Target, a bacterial nuclease-related domain-containing protein: MTNLYIPKKDGSTTEIDLVMISETGIYVFESKNYSGLIFGDENQKTWTQTLPNKQKNKFFNPILQNKGHINALKAAVGLKNDNLYKSYIIFSERCTLKKVNVTSDNVKVIKRNMLRKIIKEDMKNSDVLLTTEEINQIYSRLQKFTYVDEDVKVAHVHKIKK

Starting minibinder: MLEEIEEFIDYLEAQKKVFEKKKEKAKEKGDKKGVKKFDRLIDIMENLLIIADLEYIAYEQKNKGGKIFIVPDLTQLAKLKIFMKKFRKKQ

All structures and binding outcomes here are computed predictions, not measurements.

Problem: Does p.Glu20His, in the binder's first helix, make it less effective at binding the target?

Solution: No; it is predicted to be about equally effective. Binder Glu20 only grazes target Arg94, while histidine rests against it. The closer contact brings no evident benefit, so the starting design remains the baseline.

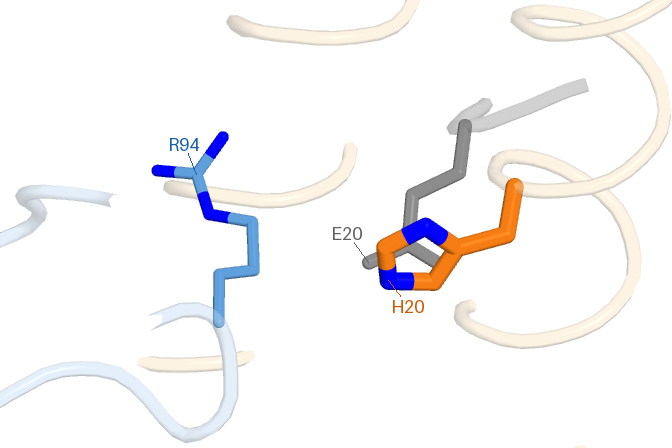
The p.Glu20His edit beside target Arg94, with the old side chain in gray, the new one in orange and the target in blue. The close-ups each come from a single predicted structure, whose polar contacts are dashed; only those that persist from model to model count as bonds in the text.

Problem: Do p.Leu49Ile, p.Asp53Asn, p.Phe69Pro and p.Asp73Glu together cost us any binding?

Solution: Yes, predicted binding falls sharply, and the binder shifts position. Phe69 in the binder's strand makes a backbone hydrogen bond with target Ile21 and lies against Ile135, Asn136 and Tyr139. Proline, which has no backbone NH, loses these contacts. Binder Asn53 replaces salt bridges to target Arg112 and Arg116 with a hydrogen bond to Arg116. Binder Ile49 still meets target Arg112, while Glu73 hardly engages the target. Lost strand pairing and charge pairing are both plausible causes. The baseline stands.

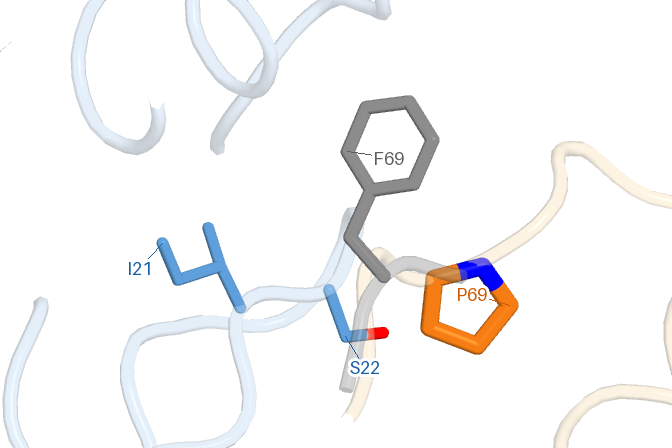
The p.Phe69Pro edit near target Ile21 and Ser22, with the old binder laid onto the new pose.

Problem: Should I expect p.Ile70Val to boost binding?

Solution: No, expect little change. Ile70 in the binder's strand leans on target Met20, whereas the shorter valine only skims Leu18, Val19 and Met20. The extra carbon appears dispensable, but the edit is not kept.

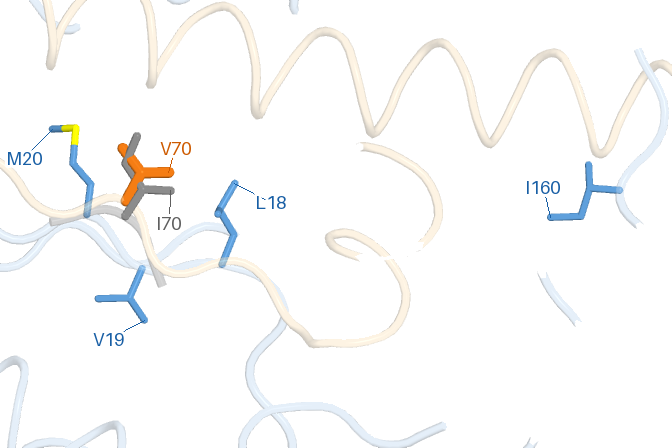
The p.Ile70Val edit with target Leu18, Val19 and Met20.

Problem: Does p.Glu46His, in the second helix, render the binder less effective?

Solution: No, it is predicted to be more effective. Binder Glu46 touches and hydrogen-bonds to target Ser92. Histidine instead bonds to the backbone of target Lys32 and Ile90 and nestles among Asn33, Ile90, Phe91, Ser92 and Arg112. A compact ring with polar nitrogens seems to suit a site that offers both packing and exposed backbone. Binder Lys16 also gains a hydrogen bond to target Ser92 and a salt bridge to Glu93, though binder Asp39 loses its bridge to target Arg94. This design becomes the baseline.

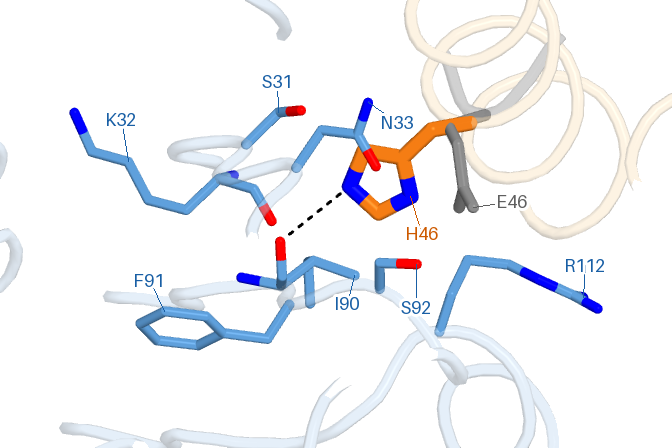
The p.Glu46His edit among target Lys32, Asn33, Ile90, Phe91, Ser92 and Arg112.

Problem: Do p.Ile42Gln, p.Ile57Arg, p.Val71Ala and p.Leu74Asn cost us anything in binding?

Solution: No cost; predicted binding holds. Binder Ala71 keeps the backbone bond to target Val19 but gives up valine's packing against Val19, Ile21, Tyr139 and Leu142. Binder Gln42 gains a hydrogen bond to target Arg94, and binder Asn74 a backbone bond to target Thr2. Binder Arg57 still lies along target Ile119 and Lys120, exchanging Arg116 for Met123. Gains and losses may cancel in this round, and the baseline is unchanged.

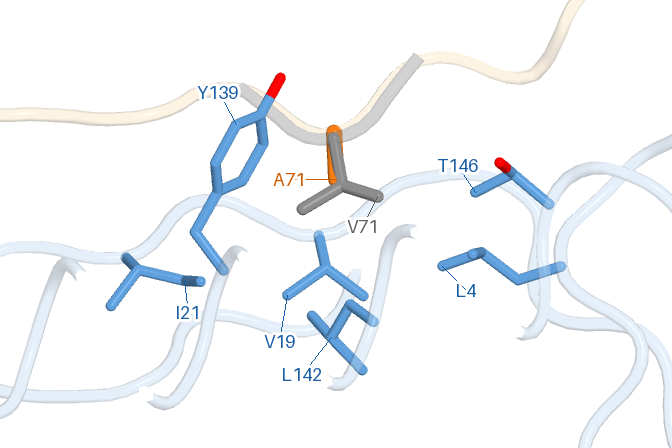
The p.Val71Ala edit with target Val19, Ile21, Tyr139 and Leu142.

Problem: Should I expect p.Phe69Gln to strengthen binding?

Solution: No, expect about the same. Binder Gln69 preserves the backbone bond to target Ile21, still contacts Ile135 and Tyr139, and hydrogen-bonds to Asn136, which binder Lys67 stops doing. An aromatic ring seems unnecessary here when the strand stays paired. The baseline keeps Phe69.

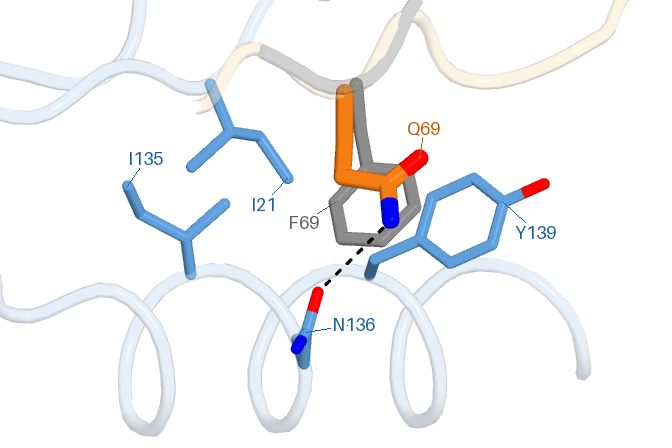
The p.Phe69Gln edit with target Ile21, Ile135, Asn136 and Tyr139.

Problem: Do p.Ile50Phe, p.Ile57Tyr, p.Lys67Tyr and p.Val71Trp leave the binder less effective?

Solution: Yes, it is predicted to be less effective, even though the rings reach new surface. Binder Trp71 extends to target Leu4, Gln143 and Thr146, binder Tyr67 settles against target Thr132, Ile135 and Asn136, and binder Tyr57 trades target Arg116 for Met123. Binder Phe50 spreads onto target Leu18, Phe29, Ser31 and Leu115. However, binder His46 loses its bonds to the backbone of target Lys32 and Ile90, which may outweigh the added packing. This round alone cannot single out an edit, and none is kept.

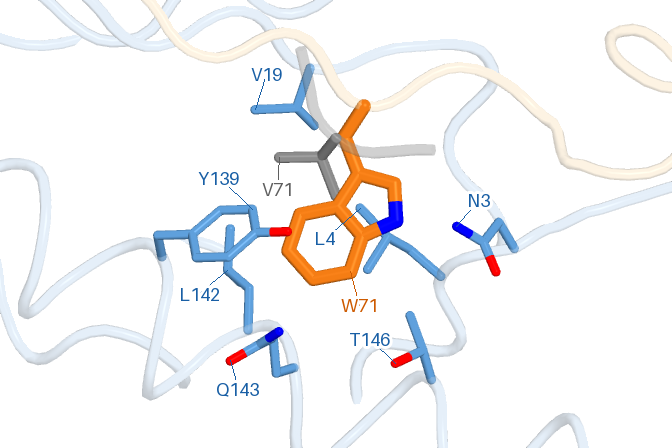
The p.Val71Trp edit with target Leu4, Val19, Tyr139, Leu142, Gln143 and Thr146.

Problem: Does p.Ile50Phe alone cost us any binding?

Solution: Yes, predicted binding weakens. Binder Ile50 sits against target Ile90 and Arg112. Phenylalanine leaves Arg112 and adds Leu18, Phe29, Ser31 and Leu115, but binder His46, a helical turn away, again loses its bonds to the target backbone and its packing against Ile90. The larger ring probably disturbs the histidine's fit, which could also account for the previous round. Ile50 stays in the baseline.

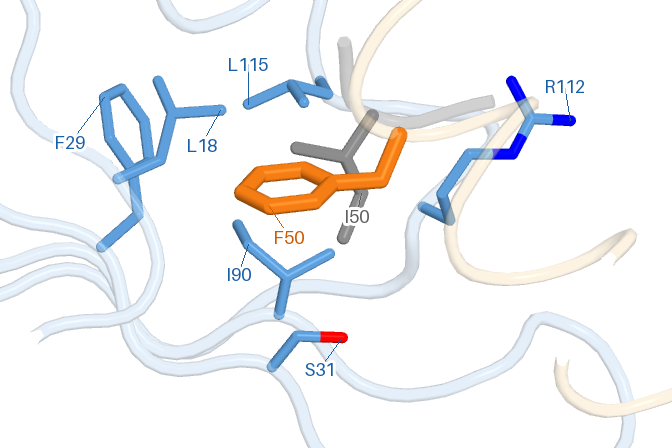
The p.Ile50Phe edit with target Leu18, Phe29, Ser31, Ile90, Arg112 and Leu115.

Problem: Should I expect a boost from p.Glu6Gln?

Solution: No, expect no real change. Glu6 in the binder's first helix forms a salt bridge with target Arg116, and glutamine makes a hydrogen bond in its place. A neutral polar partner appears sufficient at this position. The baseline stays as it is.

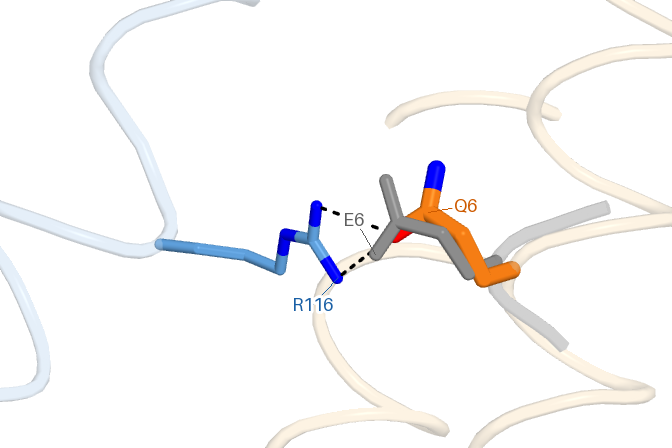
The p.Glu6Gln edit beside target Arg116.

Problem: Does p.Glu20Pro make the binder less effective?

Solution: No; it is modelled as about equally effective. Either residue at binder position 20 only brushes target Arg94, so there is little contact to lose, although proline generally strains a helix. Binder His46 loses its bond to target Lys32, suggesting that this particular bond can be spared. The edit is not carried forward.

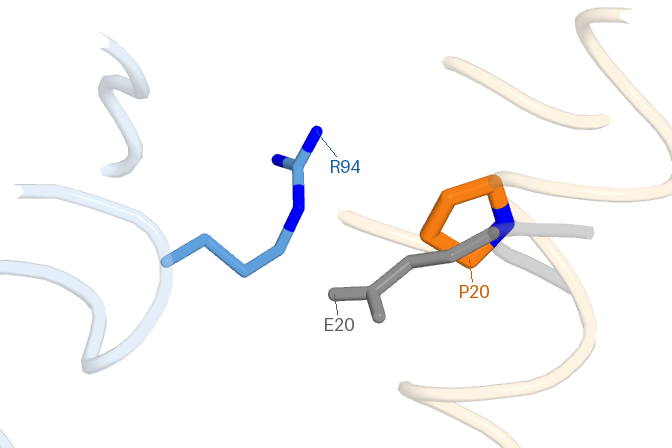
The p.Glu20Pro edit beside target Arg94.

Problem: Is there a cost in binding from p.Ile50Phe, p.Asp53Lys, p.Asp73Thr and p.Thr75Phe?

Solution: Yes, a large loss is predicted. Binder Asp53 forms salt bridges with target Arg112 and Arg116; lysine removes them and puts a positive charge near Arg112. Binder Thr73 loses aspartate's packing against target Thr2 and Asn3, and binder Phe75 loses threonine's hydrogen bond to the backbone of target Met1. Binder Phe50, unfavorable alone, again reaches target Leu18 and Phe29. The charge reversal is a likely further burden, though it is not tested separately. The baseline stands.

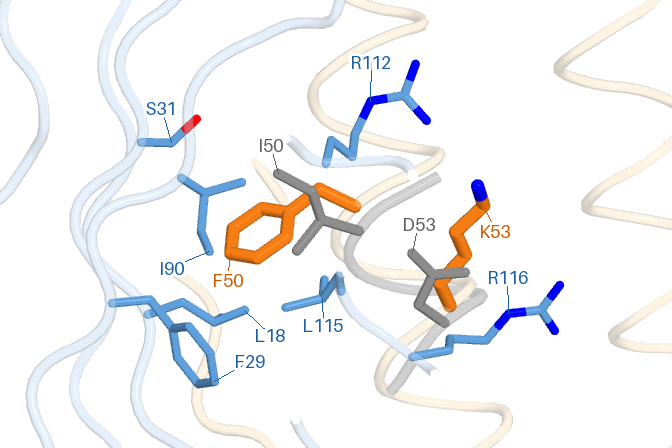
The p.Ile50Phe and p.Asp53Lys edits with target Leu18, Phe29, Ile90, Arg112, Leu115 and Arg116.

Problem: Should I expect p.Glu13Arg, p.Glu20Lys, p.Asp39Glu and p.Phe69Leu to boost binding?

Solution: No, expect a decline. Binder Arg13 turns a salt bridge with target Arg112 into a meeting of like charges, and binder Lys20 places another positive charge against target Arg94. Binder Leu69 keeps the backbone bond to target Ile21, and binder position 39 remains peripheral. Repulsion is a reasonable explanation, but binder His46 also loses its bonds to target Lys32 and Ile90, so the cause is uncertain. These edits are dropped.

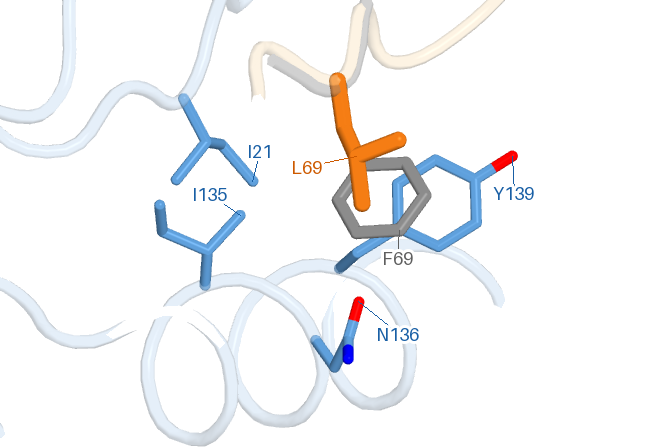
The p.Phe69Leu edit with target Ile21, Ile135, Asn136 and Tyr139.

Problem: Does p.Glu13Tyr render the binder less effective?

Solution: No; it is predicted to work about as well. Binder Glu13 pairs with target Arg112 but also sits near the negative Glu93. Tyrosine gives up both the attraction and the repulsion and rests on target Glu93, plausibly an even trade. The baseline keeps Glu13.

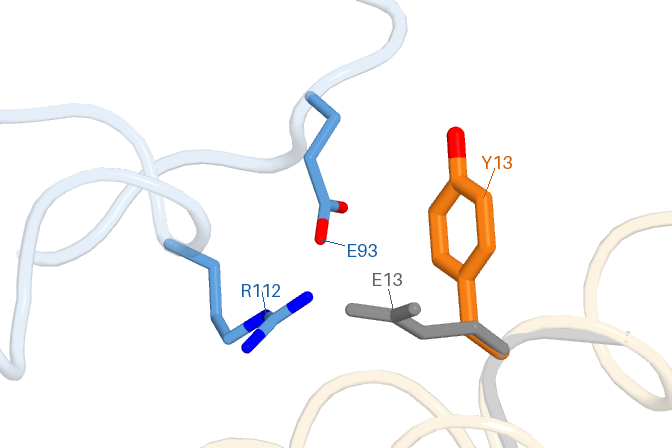
The p.Glu13Tyr edit with target Glu93 and Arg112.

Problem: Do p.Gly66Lys, p.Asp73Ser, p.Leu74Pro and p.Gln76Leu cost us anything in binding?

Solution: No, the design gains predicted binding. In the loop before the binder's strand, Lys66 forms a salt bridge with target Glu23, where glycine has no lasting contact. After the strand, binder Ser73 exchanges aspartate's contacts with target Thr2 and Asn3 for a backbone hydrogen bond with Asp17. A neutral residue probably approaches that acid more easily, letting the backbone pairing extend.

In the binder's third helix, Pro74 lies against target Thr2 and Asn3, which leucine does not steadily reach, and Leu76 makes firmer contact with target Asp17 than glutamine does. The credit belongs to the group, and all four edits join the baseline.

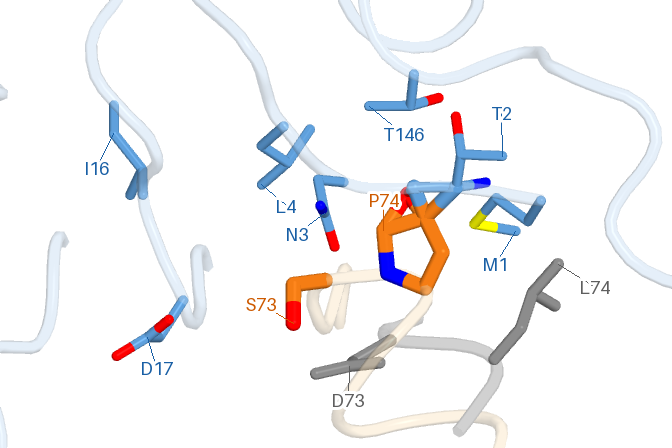
The p.Asp73Ser and p.Leu74Pro edits with target Thr2, Asn3, Leu4, Ile16 and Asp17.

Problem: Should I expect p.Asp43Asn to improve binding?

Solution: No, expect it to stay about level. Asp43 in the binder's second helix just reaches target Asn33, and asparagine sits more closely against it. Neither that contact nor the loss of charge appears to matter much, and the edit is not kept.

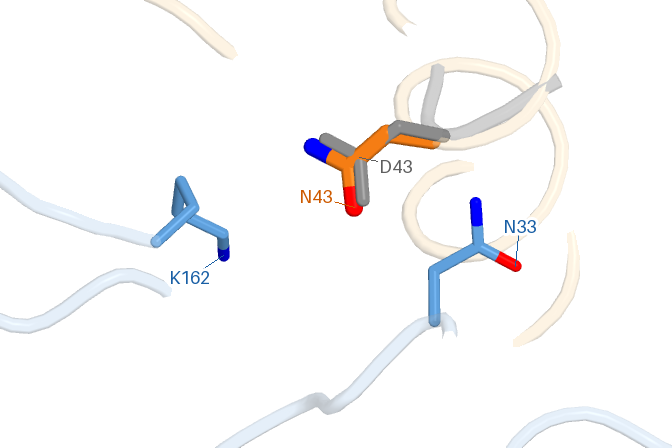
The p.Asp43Asn edit with target Asn33 and Lys162.

The best design overall carries p.Glu46His, p.Gly66Lys, p.Asp73Ser, p.Leu74Pro and p.Gln76Leu. It is predicted to bind far better than the starting design, and its interface is modelled with confidence.

Final sequence: MLEEIEEFIDYLEAQKKVFEKKKEKAKEKGDKKGVKKFDRLIDIMHNLLIIADLEYIAYEQKNKGKKIFIVPSPTLLAKLKIFMKKFRKKQ

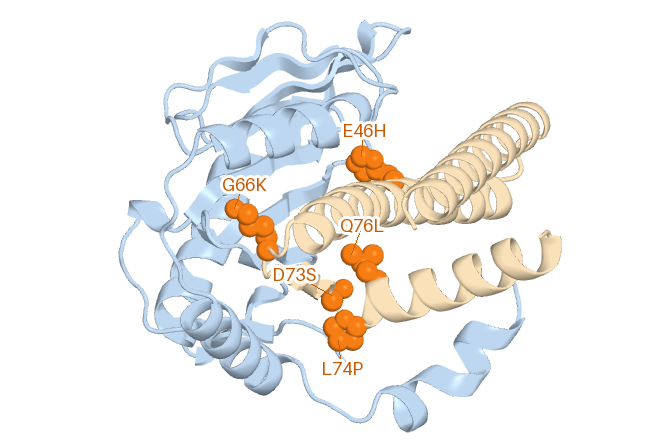
The final complex, with the target in pale blue, the binder in pale orange and side chains that differ from the start as orange spheres.

Along the binder's second helix, the predictions favor histidine at position 46, where it can bond to the target backbone at Ile90 and Lys32. They prefer isoleucine to phenylalanine at binder position 50, apparently because it leaves that histidine seated. Binder Ile50, Ile51 and Leu54 together cover the hydrophobic target residues Leu18, Phe29, Ile90 and Leu115. Acidic binder residues complement the basic surface nearby, with Asp53 meeting target Arg112 and Arg116, and Glu60 meeting target Lys120.

Along the binder's strand and the loop after it, the predictions favor backbone pairing of positions 69, 71 and 73 with target Ile21, Val19 and Asp17. Side chains have some latitude, since the binder tolerates Gln69 alone and Ala71 in combination. Around the strand, the binder does best with a positive Lys66, a small neutral Ser73 and nonpolar Pro74 and Leu76, supported as a set.

The clearest thing to avoid is phenylalanine at binder position 50. Rounds with several edits also argue, less directly, against proline at binder position 69, removing or reversing the charge at 53, and positive charges at 13 and 20 facing the target's arginines.